The target is a DUF4267 domain-containing protein from the fungal family Aspergillaceae, and the sequence used here may cover just one domain of it. Its site is a largely helical surface, rich in nonpolar side chains with some polar and positively charged ones among them.

Target sequence: MSDSNHLTYLPYILDAATCAIGSLLIYSGVKGTFIDPLAWAKGFGLPTATPENVVLFPSATGRNLGAGIFVWAMILLRERKVLGIFLMCWSWAGVADTKVLYAHPKGTNRAMHIRNTVLVLVLGPLLIQSSRS

The starting binder is a helical minibinder of 78 residues: SEEDQEQQLELIIAAIELMNEFTPETAEKLRAALKKIHEDNGFSDDFFEGYAGLAIGLDKLFNEEMAKDESGEDDDDN

Structure prediction before any mutation:
């Protein structure tokens, strides 16, 4: 018995995943930069966040906004290879996020950041391979 | 192609295993699966070395932090 039927839907799964990632990056960028940086920082995994020590967090989430806009631009331009390369590079942001939470003695949501980093790290090569068709 | 589908499946399985348990073994499985797909995608060895370093770097970082936690906090109550 072959499981190859699961991979028949892979292009649709990849499209859905990139839409979700792009939307999450835009949403987190808006929320963390403009609406409520403190609440977003705590949900990110920094429960000791205060107005004084969260000052640089909007710089990080502002970059998420830019990345999310780029992801959606590549989706709309149907540039799967470029998008895949970008996501491979963007996975370094996930590495940095994870490092921050493991270095923080009271950091939370560490597993979530590992999961998200791995998803981005994997999605990139799959998009590139699917673009060769 | 059937070979592409096998590589895709191997990568997805390695990712799921790593997300269940982040260990040097699961990190190495993910790196190996990534290497196969990069070679099939035609990326140079130099590009792969940079990209594969992410998986290796994550493994080394987390093993060092896990060792600190096992031996005690280096953040004493100061």

All structures and effects on binding described here are computed rather than measured, so they may be mistaken. Each trial applies one or more mutations to the baseline, the best binder so far, and is judged against it. The first baseline is the starting design, which cannot be placed on the target with confidence.

The first trial makes L30F in the binder's second helix, and the modelled interface is essentially unchanged. Phenylalanine offers more nonpolar surface than leucine, but neither version docks reliably, so there are no contacts to compare. Leu30 stays.

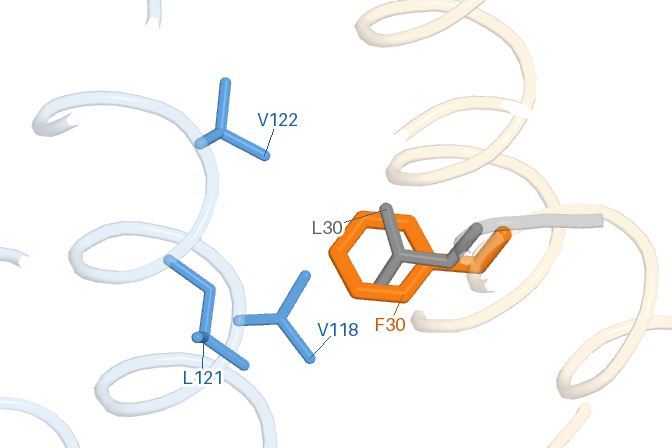
L30F beside target Val118, Leu121 and Val122, with the old side chain in gray, the new one in orange and target residues in blue. Throughout, dashed lines are the polar contacts of just the one model drawn; the text goes by what most predictions agree on, which may be fewer bonds.

With Q5L, K29R and S71E, one in each binder helix, the modelled interface deteriorates. The set removes an amide, exchanges one positive side chain for another and adds a negative charge. Without a dependable pose, the loss cannot be traced to any contact or single mutation, and all three are dropped.

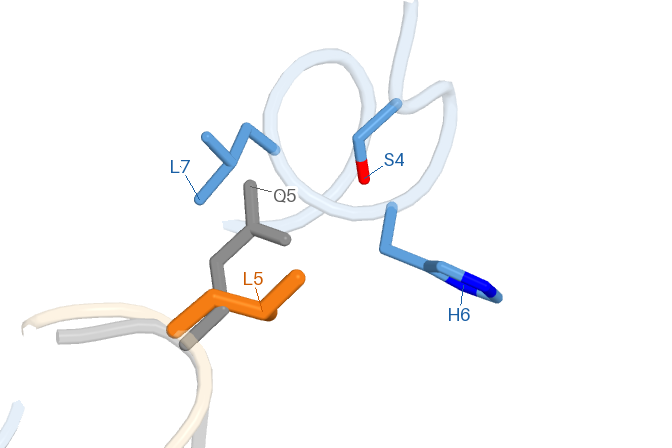
Q5L near target Ser4, His6 and Leu7.

L61V, in the binder's third helix, leaves the modelled interface about where it was. Valine is smaller than leucine and generally less comfortable in a helix, but the binder's placement is uncertain with either. The baseline stands.

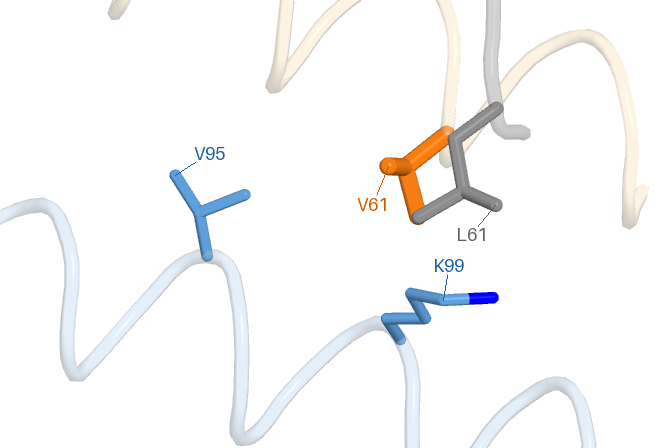
L61V with target Val95 and Lys99.

Next comes L54M on the same helix, and the modelled interface holds level. Trading a branched hydrophobic side chain for a flexible one does not settle the binder onto the target, so leucine is retained.

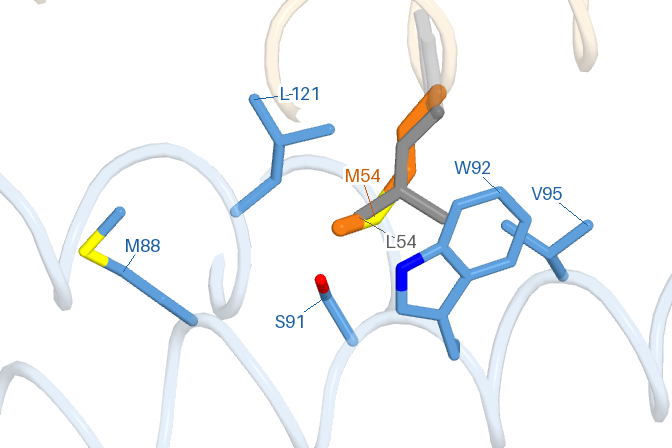
L54M among target Met88, Trp92, Val95 and Leu121.

Combining Q5D, L9I and L61Y makes no appreciable difference to the modelled interface. The first helix receives an acid and a leucine isomer, and the third an aromatic ring. No trustworthy arrangement of the two proteins emerges, and none of these is kept.

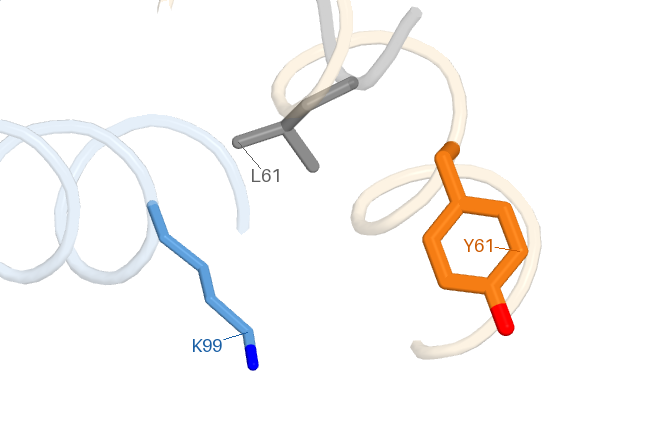
L61Y next to target Lys99.

Under L54G, the modelled interface neither improves nor deteriorates. The glycine grazes target Ser91, Trp92, Val95 and Leu121, but having no side chain, it probably offers that patch little to grip. The baseline keeps Leu54.

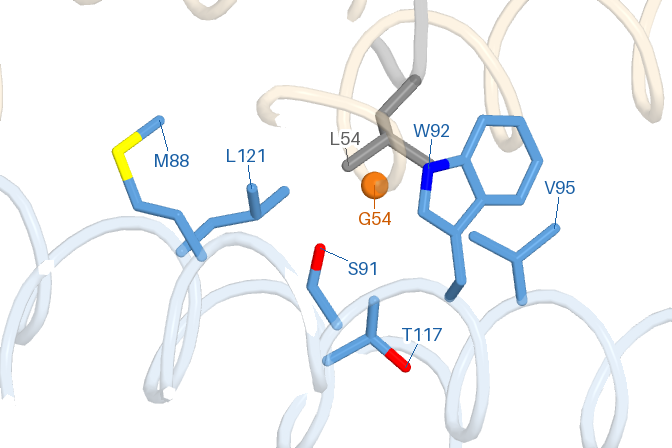
L54G with target Ser91, Trp92, Val95 and Leu121.

The trial of L61F finds the modelled interface much the same. The pose remains unresolved, as it does with valine here, which suggests that side-chain size at binder position 61 is not what limits this baseline. The mutation is set aside.

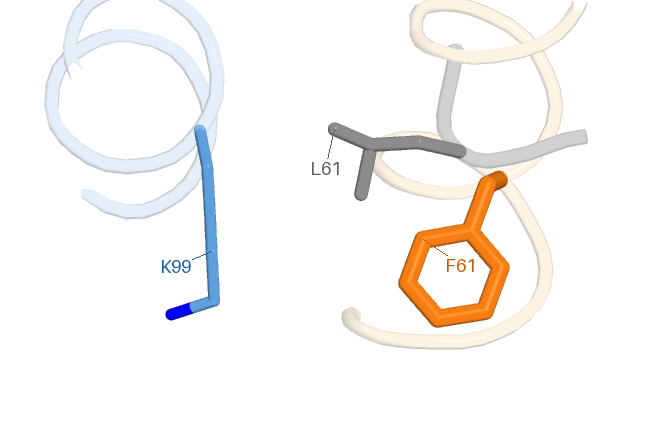
L61F alongside target Lys99.

E65M, further along the third helix, has little effect on the modelled interface. A negative charge gives way to a nonpolar chain, with no reliable contacts before or after. The starting design remains the baseline.

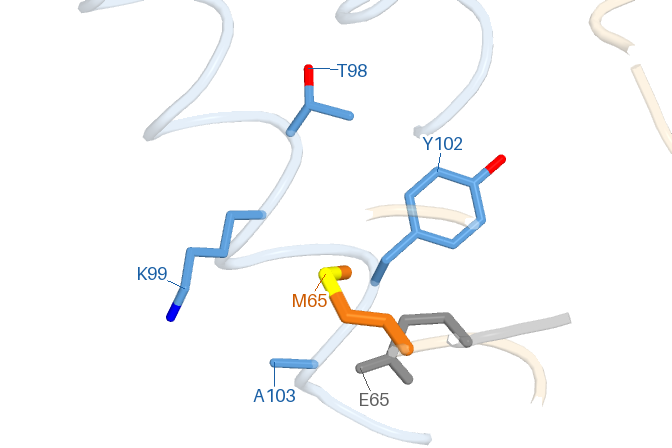
E65M near target Thr98, Lys99, Tyr102 and Ala103.

With Y51Q, also in the third helix, the modelled interface improves greatly. The binder now takes up a well-defined position, with its Gln51 resting against target Met88. The slimmer, more flexible side chain may be easier to accommodate in this particular sequence, though that contact alone hardly explains so large a gain. Y51Q enters the baseline.

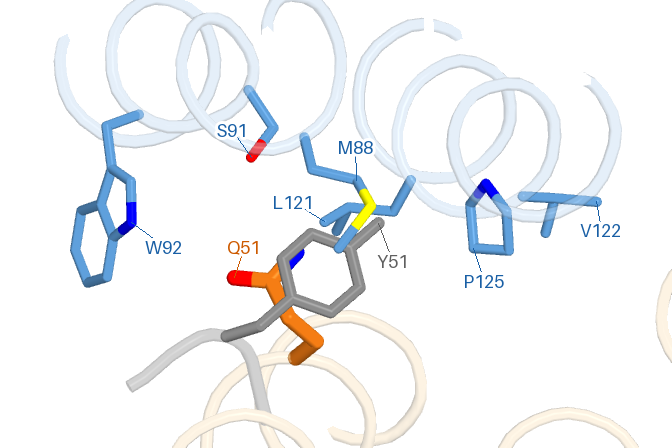
Y51Q amid target Met88, Trp92, Leu121 and Pro125.

When D40A is made in the second helix, the modelled interface deteriorates sharply. Alanine preserves the hydrogen bond from the binder's backbone to target Arg132, but contacts shift elsewhere. Binder Ile12 and Leu18 pick up target Leu10 and Val118, respectively, while the third helix loses its packing against target Leu121 and Ile114 and its hydrogen bond to Tyr102. Perhaps the aspartate's negative charge, close to the arginine, helps orient the whole binder. Asp40 stays.

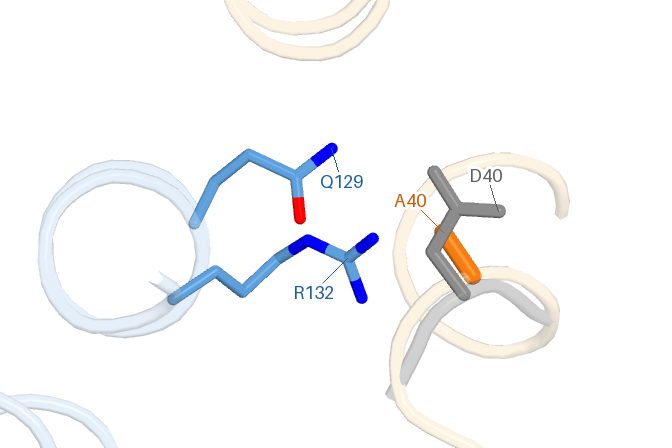
D40A beside target Gln129 and Arg132.

Q51F causes the modelled interface to deteriorate severely. Where the glutamine lay against target Met88, phenylalanine leaves the binder with no credible pose. Together with the starting tyrosine, this suggests that a ring at position 51 is hard to fit with the rest of the binder as it stands. Gln51 is retained.

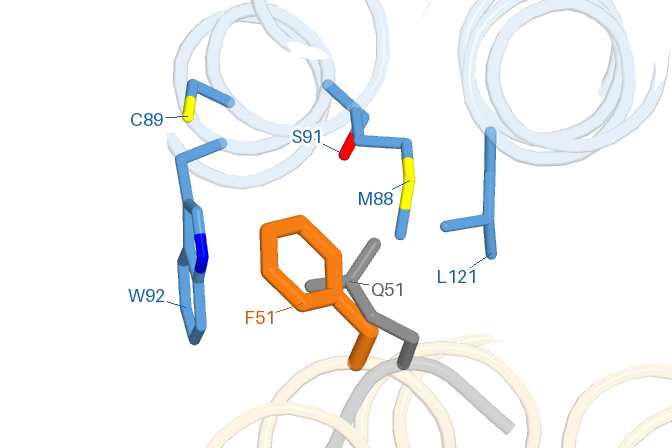
Q51F among target Met88, Ser91, Trp92 and Leu121.

After N41K in the second helix, the modelled interface deteriorates by a wide margin. Binder Asn41 sits against target Ile128 and Arg132 and hydrogen-bonds to Gln129, whereas the lysine variant cannot be placed reliably. Lysine is longer and brings a positive charge toward the arginine, and either could be disruptive. The baseline is unchanged.

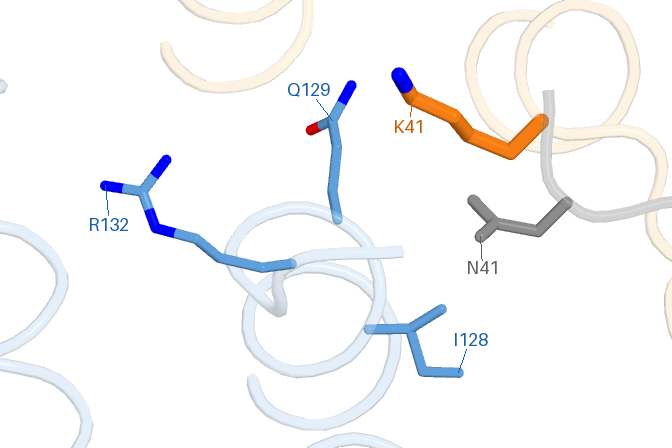
N41K with target Ile128, Gln129 and Arg132.

L11F, I12V and E65Y arrive together, and the modelled interface deteriorates markedly. In the baseline, the first helix lays Leu11 on target Val122 and Leu126, and Ile12 on the same leucine. Binder Glu65 hydrogen-bonds to target Tyr102 and also touches Arg110. The variant has no settled pose, possibly because both the hydrophobic fit and a polar anchor are disturbed. Their shares cannot be separated, and the set is discarded.

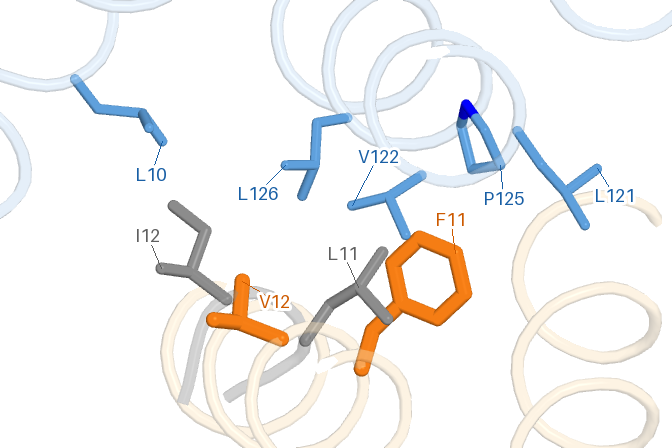
L11F and I12V near target Leu10, Val122, Pro125 and Leu126.

On making D40S, the modelled interface deteriorates steeply. The binder's placement becomes doubtful, and with it the backbone hydrogen bond to target Arg132. Serine is polar but, like alanine, short and uncharged, so aspartate's reach or charge seems to matter. Asp40 remains.

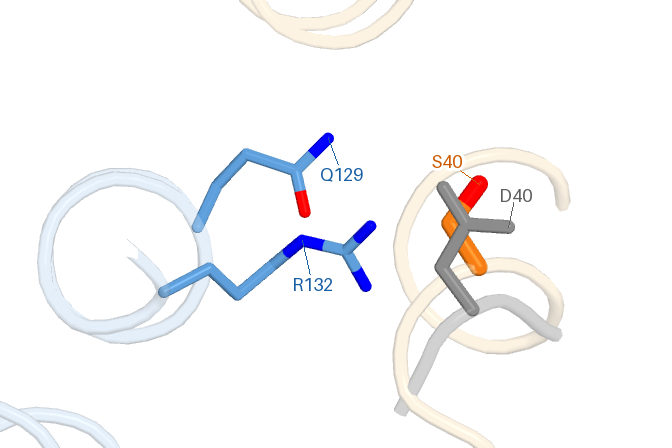
D40S next to target Gln129 and Arg132.

The next trial combines Q5L, M19V and D40H, and the modelled interface deteriorates heavily. Beforehand, binder Gln5 contacts target Leu7 and Leu10, and binder Met19 reaches target Val118 and Leu119. Afterward, no docking is convincing. Losing Asp40 could suffice, judging from the single mutations there, but the shorter valine or the new leucine may contribute. None is carried forward.

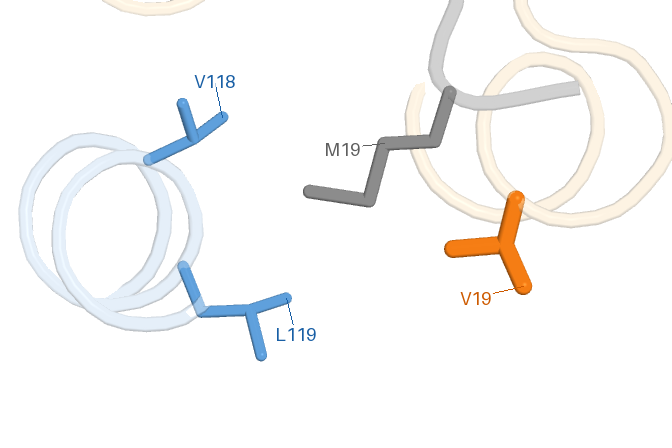
M19V near target Val118 and Leu119, with the variant overlaid on the baseline's pose.

L30F is now tried on the baseline containing Gln51, and the modelled interface improves substantially. Binder Leu30 has no consistent contact with the target, while the larger Phe30 reaches target Val122, plausibly filling a hydrophobic gap. Binder Gln8 also gains a hydrogen bond to target Ser130, and binder Glu65 meets target Ala111. The same mutation is neutral in the starting design, so its value apparently depends on the binder already being seated. Phe30 joins the baseline.

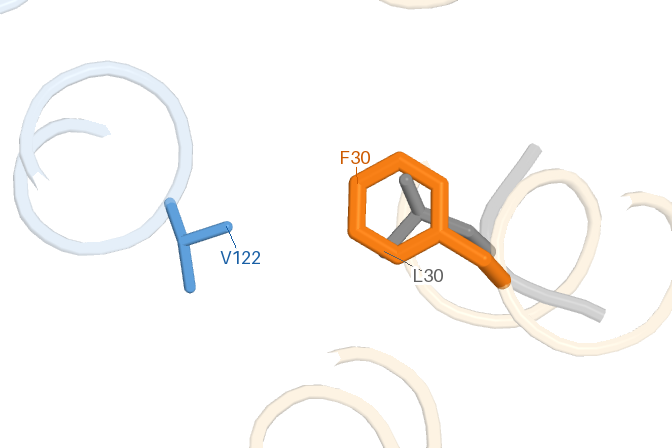
L30F beside target Val122.

With H38F, Q51Y and D59A together, the modelled interface improves. In the second helix, His38 only brushes target Met88 and Pro125, whereas Phe38 presses against both, a natural match for their nonpolar side chains. Binder Tyr51 keeps the contact with target Met88, adds Leu121 and Pro125, and hydrogen-bonds to the backbone of Leu121. Binder position 59 merely skims target Val118 either way.

Elsewhere, binder Asp40 gains a hydrogen bond to target Gln129 and binder Phe43 meets target Met88, while the binder's Gln5 and Gln8 give up hydrogen bonds. No single mutation can take the credit. Still, tyrosine now fits at position 51, perhaps because Phe30 and Phe38 change its surroundings. All three mutations are kept.

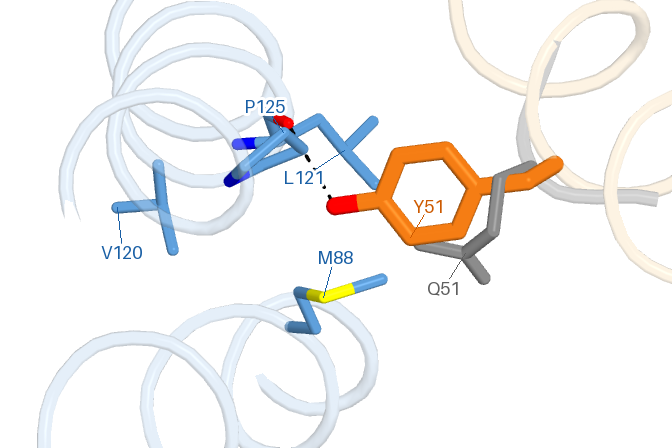
Q51Y among target Met88, Val120, Leu121 and Pro125.

Introducing L11M, D40Y and L54W makes the modelled interface deteriorate. Binder Met11 holds on to target Leu126 but loses Val122. Binder Tyr40 leans on target Gln129 without the former hydrogen bonds to it and Arg132, and binder Asp4 also parts from Gln129. Despite its bulk, binder Trp54 keeps only target Trp92 and Val95, losing Leu121. Any of these losses could matter, and the baseline stands.

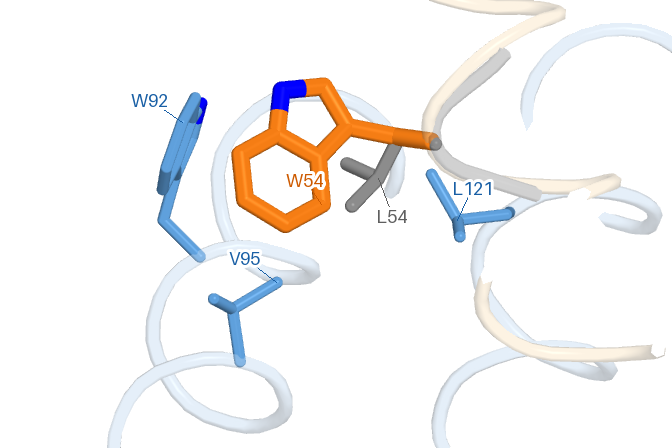
L54W with target Trp92, Val95 and Leu121.

The best design overall carries L30F, H38F and D59A relative to the start, with position 51 back to tyrosine. Its modelled interface is greatly improved over the starting one and is predicted with confidence.

Final sequence: SEEDQEQQLELIIAAIELMNEFTPETAEKFRAALKKIFEDNGFSDDFFEGYAGLAIGLAKLFNEEMAKDESGEDDDDN

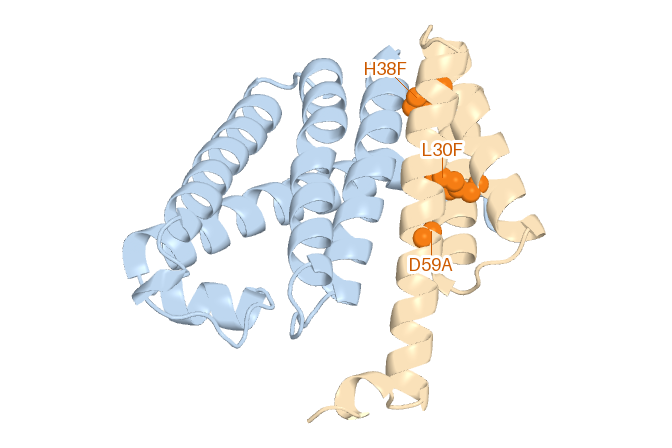
The final complex, with the target in pale blue, the binder in pale orange and side chains that differ from the start as orange spheres.

For this target, the predictions favor a broad hydrophobic face built from all three binder helices. Binder Leu11, Ile12, Ala15 and Phe30 cover the target's Val122 and Leu126 patch, with position 30 benefiting from an aromatic side chain once the binder is seated. The binder's aromatic Phe38, Phe43, Phe47 and Tyr51 gather around target Met88, while its aliphatic Leu54 spans target Trp92, Val95 and Leu121. Position 51 depends on context: glutamine is favored in the starting sequence, and tyrosine fits in the company of Phe30, Phe38 and Ala59.

Around that face, the predictions favor compact polar anchors, above all binder Asp40 and Asn41 at target Gln129 and Arg132. Binder Glu65 at target Tyr102 looks useful too, though it is never tested alone in a seated binder. The changes to avoid are removing the acid at position 40, putting lysine at 41, and adding bulk in sets that disturb already well-packed leucines such as those at 11 and 54.